The target was a helix-turn-helix transcriptional regulator from Thalassomonas, possibly just one domain of it. The site was largely helical, mixing hydrophobic side chains with charged ones, and the binder was a 122-residue nanobody.

Target sequence: MDGRMLLNSKNLKKLRKIKGLSQEKLAQECKDHRIQLSIASIKRAETGKQVLYRTAAALASYYQVSIDEICSQPG

Starting nanobody: QVQLVESGGGSAQPGGSLRLSCAVSGSIDLIISMGWFRQAPGKQRELVARIRVLIDRENYADSVKGRFTISRDNGWNTVYLQSNSLKPEDSAVYYCNVKMLGGSPLETFDYWGQGTQVTVSS

Predicted complex (target, then binder):
Amino acid sequence: MDGRMLLNSKNLKKLRKIKGLSQEKLAQECKDHRIQLSIASIKRAETGKQVLYRTAAALASYYQVSIDEICSQPG
Amino acid sequence: QVQLVESGGGSAQPGGSLRLSCAVSGSIDLIISMGWFRQAPGKQRELVARIRVLIDRENYADSVKGRFTISRDNGWNTVYLQSNSLKPEDSAVYYCNVKMLGGSPLETFDYWGQGTQVTVSS
């Protein structure tokens, strides 16, 4: 539940920019769609800091990709 | 928008080979998955193989592992399926598929080709 992981910040930024979103707009979109993902968590994920597994799951859900596509291990 | 054009289908003998190609044109930057599905008469459409673009990793259905190989060109404009050791059970319409991120929130789209028939004689 409370484990942490590193995500692939390059892939995350690419996905967000493809959708045409700022980090602020991404956080608002998650709020509007009841995905628990704060702007602070987005900033941590996109600057190479560890995030909760819950944050990784939220990003994967939002972008409709698997967690392994955004985790740092494959990249 | 993307357009998908399949080629390479046809007839083969058991043990033979066919190479399917899918040419992808349009806005390819948004593609996150490319691959092949197939549907035989009376059966559900099933995944054959795909490439997950962000990590350049292939996935195969168990029924084709070791016999089929998915690949792509460097620009992600063409995806290929090399289909070796063909069996009558491989007879189906093969569909090229791409999955794309949409512009709107939480949005993804699947695009499908028209399908190409593969027939392996018994």

All structures and outcomes here came from computation, and none was measured. Numbering runs sequentially along each chain, not by an antibody scheme, and every substitution is in the binder.

At the start, CDR1 touched the target's Ile18. CDR2 reached target residues including Asn11, Leu15, Asp68 and Glu69, while CDR3 ran past Ile18, Lys19, Glu29, His33, Tyr62 and Gln64.

## Step 1: CDR2 and CDR3

For the L54Y, S104Y, L106E variant, predicted affinity declined. Binder Leu54 had rested against the target's Asn11 and Leu15, Ser104 had made a backbone hydrogen bond to target Lys19, and Leu106 had touched target Tyr62. The variant could not be placed reliably, leaving the cause unclear.

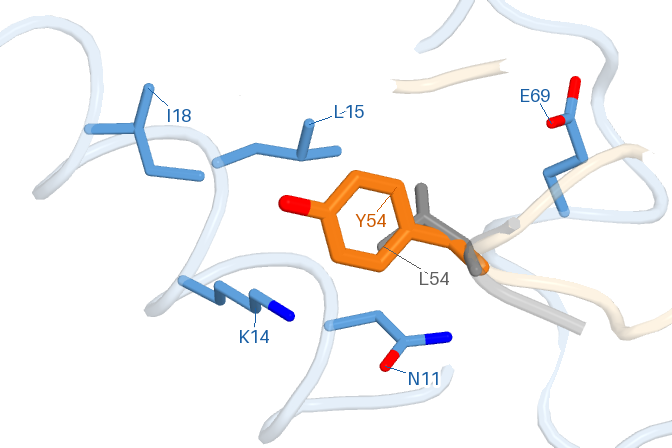
L54Y overlaid on the earlier pose near target Asn11 and Leu15, with the old side chain gray, the new one orange and target residues blue. Each close-up shows one of several predicted models, with close polar atoms joined by dashes; the description keeps to bonds found in a majority of the models.

## Step 2: position 104

S104D brought no predicted change from the working design and was not kept. Aspartate preserved the hydrogen bond to the target's Lys19, which used the binder's backbone and so probably needed no particular side chain.

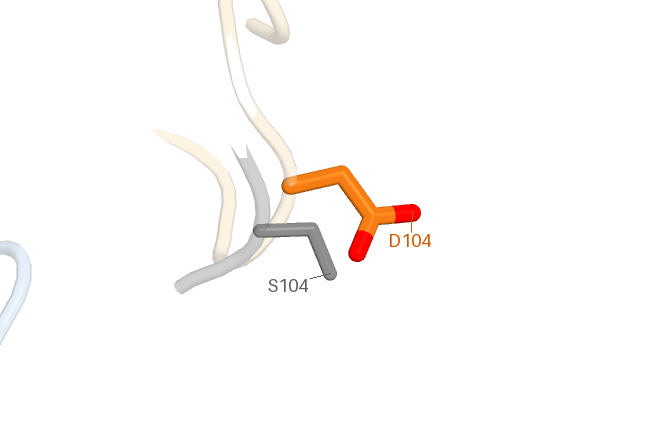
S104D, with no target residue near enough to draw.

## Step 3: all three loops

With D29Y, L54Y and T108N, modelled binding deteriorated. Binder Asp29 had only grazed target Ile18, and Thr108 had leaned on target Gln64. Again no trustworthy pose emerged, making the shared L54Y a suspect.

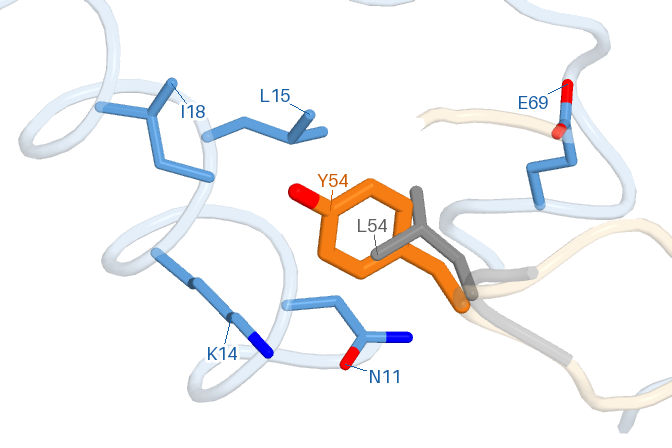
L54Y near target Asn11, Leu15 and Glu69.

## Step 4: position 106

L106Y was predicted to leave the binder better able to bind, and was kept. Leucine had touched only the target's Tyr62. Tyrosine also reached target Ile35, Ser61 and Gln64, with a backbone-to-backbone hydrogen bond to Tyr62, and binder Pro105 picked up Ile35. Broader coverage plausibly explained the gain.

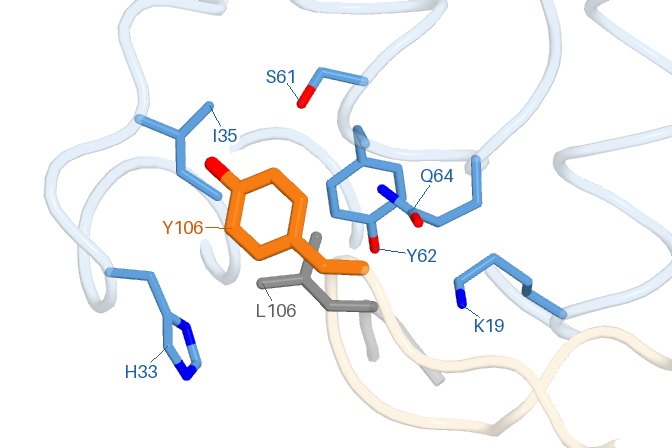
L106Y among target Ile35, Ser61, Tyr62 and Gln64.

## Step 5: all three loops

Introducing I32L, I55N and S104G gave tighter predicted binding, and all were carried forward. Leu32 settled against target Val65, which isoleucine had only skimmed. Asn55 kept isoleucine's contact with target Glu69 and added hydrogen bonds to target Asp68, as an amide can.

Gly104 retained the backbone bond to target Lys19 and binder Gly103 joined it, although binder Arg52 lost its salt bridge to Asp68. No single substitution could be credited.

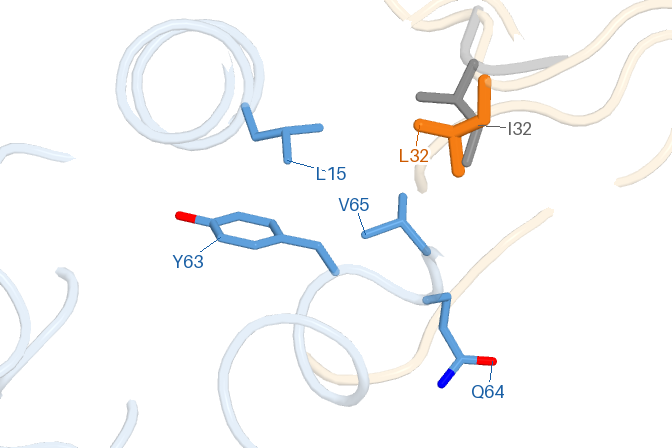
I32L beside target Leu15, Tyr63, Gln64 and Val65.

## Step 6: positions 55 and 57

The N55K, R57Y variant showed sharply reduced predicted binding. Lys55 touched the target's Asp68 without asparagine's hydrogen bonds, and Tyr57 gave up arginine's salt bridge to it. A lysine nearby apparently could not replace those specific pairings.

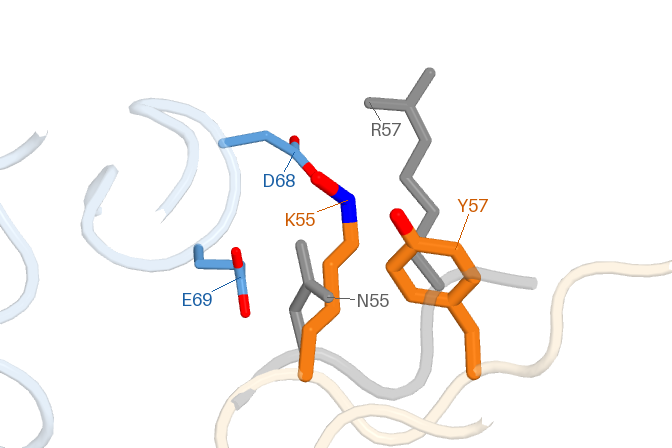
N55K and R57Y near target Asp68 and Glu69.

## Step 7: positions 54 and 106

For L54Y with Y106N, computed affinity fell steeply. Leu54 had sat against target Asn11, Leu15 and Glu69, and Tyr106 had covered the patch around target Tyr62. Like the earlier Tyr54 variants, this one had no dependable pose. The ring may be too bulky there, though it was never tested alone.

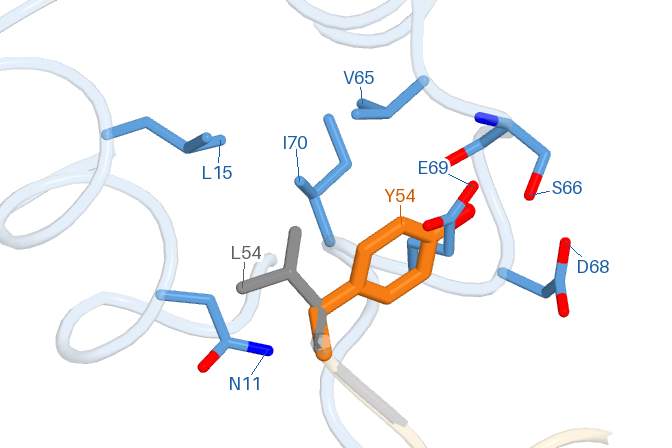
L54Y overlaid on the earlier pose near target Asn11, Leu15 and Glu69.

## Step 8: CDR2 and CDR3

N55D, R57Y and G103N were a large predicted regression. Asn103 kept the backbone bond to target Lys19, but the hydrogen bonds and salt bridge to target Asp68 vanished. Asp55 also put a negative charge beside target Asp68 and Glu69, where repulsion was likely.

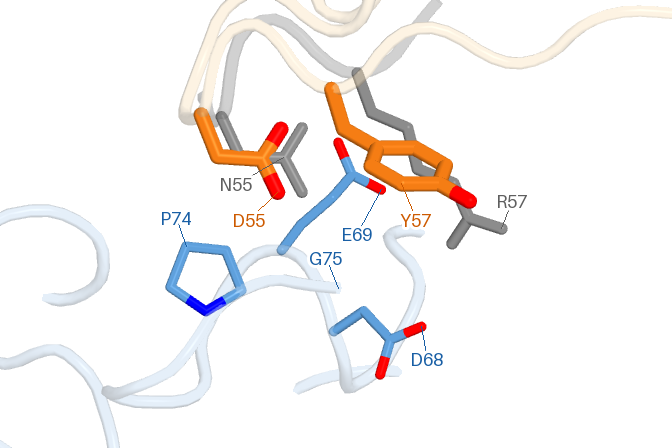
N55D and R57Y near target Asp68 and Glu69.

## Step 9: CDR2 and CDR3

With R52S, G103E and Y106F, modelled binding held steady, so the working design stayed. Ser52 replaced a salt bridge to target Glu69 with a hydrogen bond, and Glu103 lost the backbone bond to target Lys19. Phe106 kept tyrosine's contacts and added target His33, suggesting the hydroxyl was dispensable.

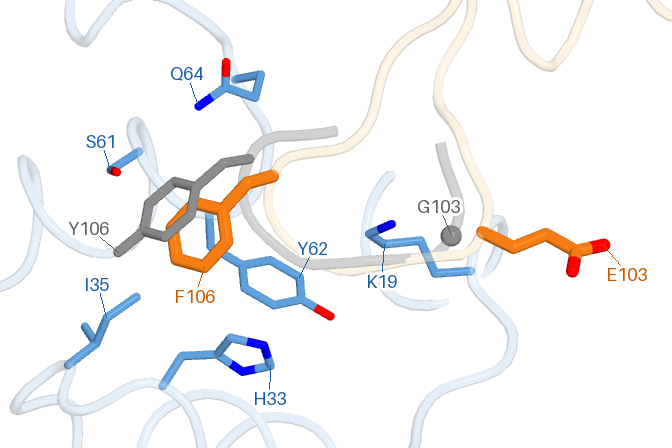
Y106F and G103E near target Lys19, His33 and Tyr62.

## Step 10: positions 30 and 106

L30H with Y106R was predicted to strengthen binding, and both were kept. His30 stayed against target Ile18 and added a hydrogen bond to its backbone. Arg106 still lay along target Ile35 and Gln64, kept the backbone bond to Tyr62 and hydrogen-bonded to Ser61. Either new polar contact could have helped.

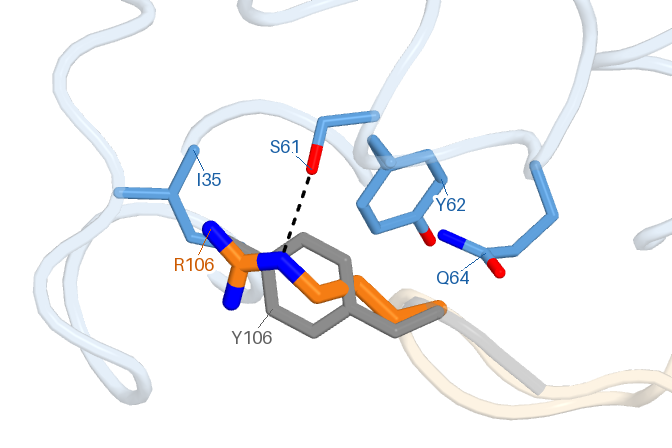
Y106R among target Ile35, Ser61, Tyr62 and Gln64.

## Step 11: position 101

Introducing L101F gave much looser predicted binding. Leucine had nestled against the target's Ile18, Lys19 and Tyr63. Phenylalanine reached target Leu15 but left Lys19, while binder Gly103 lost its bond to Lys19 and binder Leu32 left target Val65. The larger ring probably displaced its neighbours.

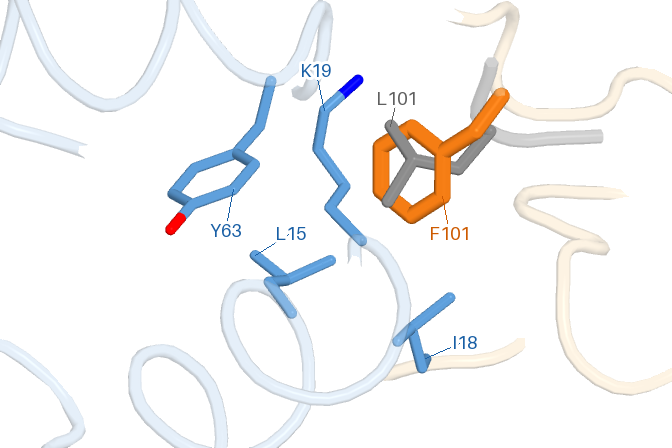
L101F among target Leu15, Ile18, Lys19 and Tyr63.

## Step 12: position 103

The G103R variant showed essentially unchanged predicted binding and was set aside. Arginine only brushed target Lys19 and Glu29. Glycine's backbone bond to Lys19 disappeared, as did binder His30's bond to target Ile18, so neither seemed essential.

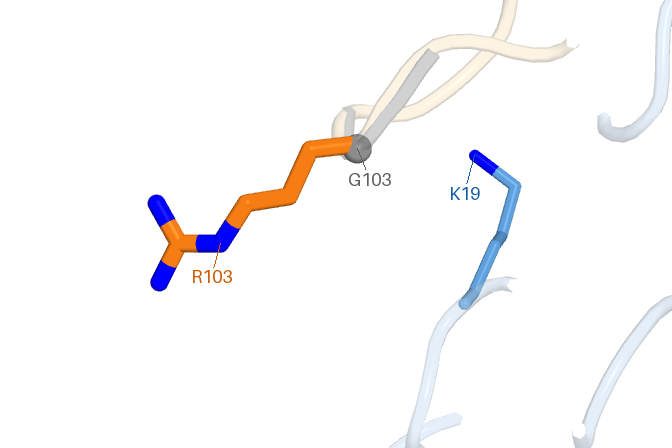
G103R beside target Lys19.

## Step 13: position 101

For L101G, predicted affinity declined. Glycine gave up leucine's packing, retaining only a faint contact with target Ile18, and new contacts from binder Arg106 and Glu107 apparently did not compensate. Together with L101F, this suggested a spot sized for leucine.

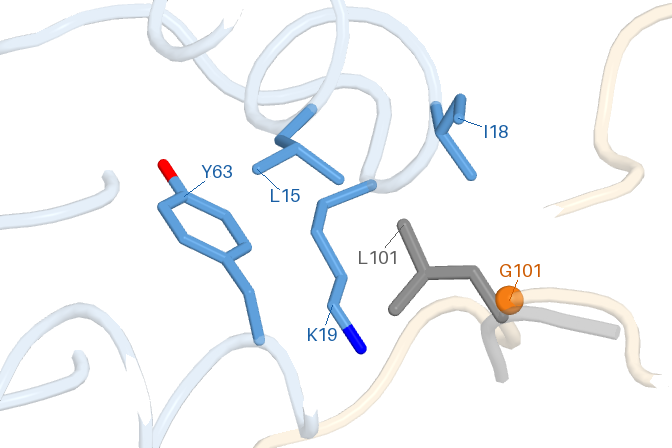
L101G near target Leu15, Ile18, Lys19 and Tyr63.

## Step 14: CDR1 and CDR3

H30S, G103R and R106L were a predicted improvement and became the working design. Ser30 surrendered histidine's hydrogen bond to the target's Ile18 backbone, and Arg103 bonded there instead of to Lys19. Leu106 traded arginine's contacts for packing against target His33 and Tyr62.

G103R alone had been neutral, and leucine had earlier lost to tyrosine at 106. The contacts did not clearly explain the gain, which may have depended on the combination.

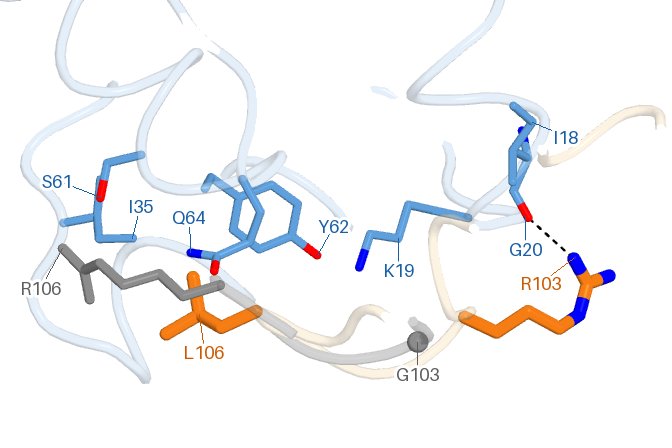
R106L and G103R near target Ile18, Lys19 and Tyr62.

## Step 15: positions 52 and 54

With R52Y and L54Q, modelled binding deteriorated badly. Tyr52 touched target Glu69 without the salt bridge, and binder Asn55 lost a hydrogen bond to target Asp68. Gln54 kept leucine's contacts with target Asn11 and Leu15 but left Glu69. A polar amide beside Leu15 may have been a poor match.

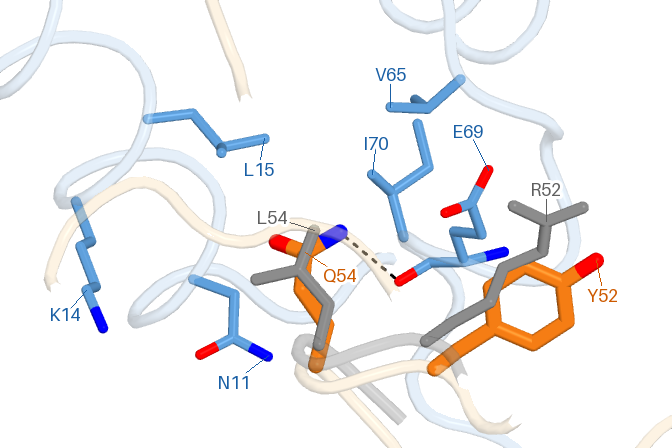
L54Q and R52Y near target Asn11, Leu15 and Glu69.

## Step 16: CDR1 and CDR3

M34I, M100T and D110H were predicted to leave binding much as it was, and were not kept. None of these positions made lasting contact with the target before or after, which probably explained the tolerance.

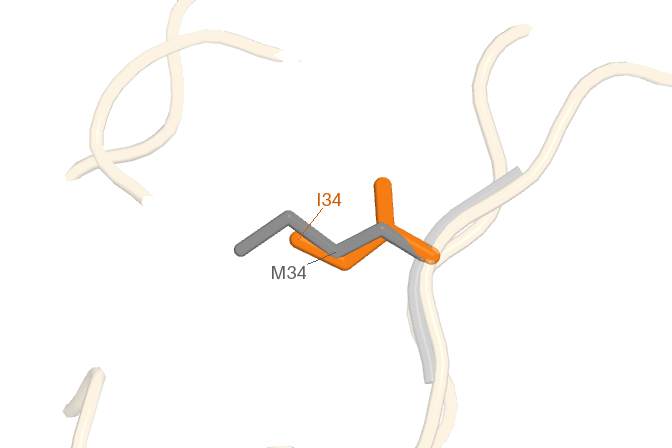
M34I, with no target residue near enough to draw.

## Step 17: CDR3

Introducing L101S, G102R and L106S gave far looser predicted binding. Ser101 lost the packing against target Leu15, Ile18, Lys19 and Tyr63, and Arg102 lost glycine's backbone bond to Lys19. Ser106 bonded to Lys19 through its backbone but left target His33 and Tyr62. The loop had probably shed too much hydrophobic contact.

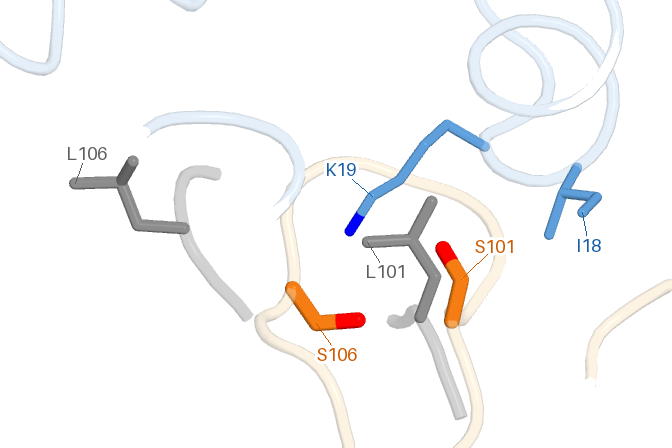
L106S and L101S near target Ile18 and Lys19, with the old binder overlaid on the new pose.

## Step 18: all three loops

The D29P, R52Y, L106V variant showed about the same predicted binding and was not adopted. Pro29, like aspartate, only skimmed target Lys14 and Ile18, and Val106 kept target Tyr62 while exchanging His33 for Gln64. Tyr52 again lost the salt bridge to target Glu69, so its tolerance here pointed toward L54Q as the likelier problem in step 15.

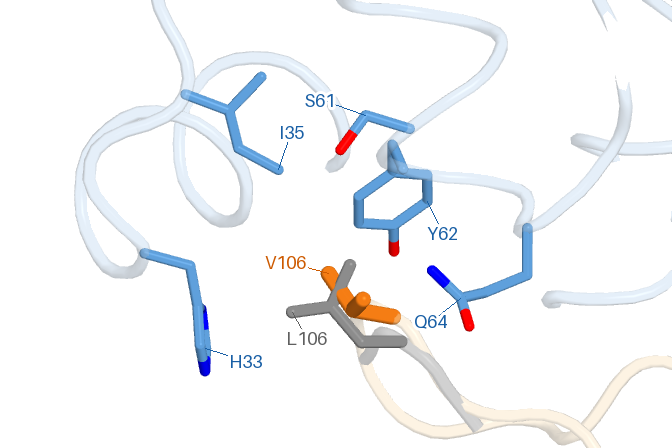
L106V near target His33, Tyr62 and Gln64.

## What the predictions favor

The best design came from step 14, carrying L30S, I32L, I55N, G103R and S104G relative to the start. It had a confidently modelled interface and was predicted to bind far better than the starting nanobody.

Final nanobody: QVQLVESGGGSAQPGGSLRLSCAVSGSIDSILSMGWFRQAPGKQRELVARIRVLNDRENYADSVKGRFTISRDNGWNTVYLQSNSLKPEDSAVYYCNVKMLGRGPLETFDYWGQGTQVTVSS

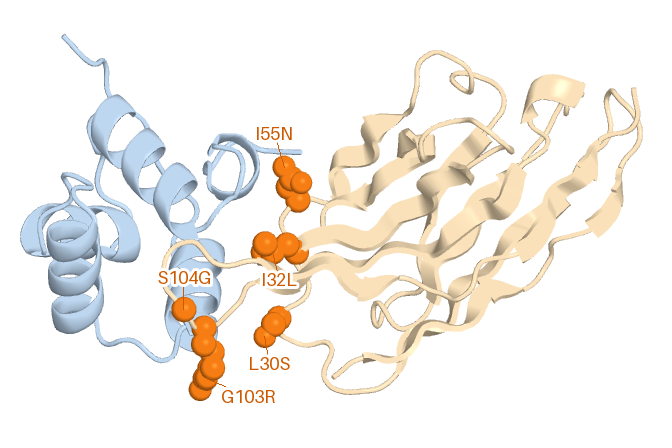
The final complex, with the target pale blue, the binder pale orange and side chains differing from the start as orange spheres.

The predictions favored leucine at binder position 101, against the target's Leu15, Ile18, Lys19 and Tyr63, and at 54, against its Asn11 and Leu15. The evidence was firmest at 101, where both enlarging and removing the side chain hurt. At the target's acidic Asp68, they favored hydrogen bonds from binder Asn55 and a salt bridge from Arg57, although those positions were never changed in isolation.

Binder Gly102 and Gly104 held target Lys19 through their backbones, and Leu32 covered target Val65. Position 106, by target Tyr62, accepted aliphatic or aromatic side chains or a long arginine, and positions 52 and 103 were also forgiving.

The predictions argued against resizing Leu101 and, less directly, against tyrosine or glutamine at 54, a charge at 55, losing Arg57, and serine, asparagine or glutamate at 106.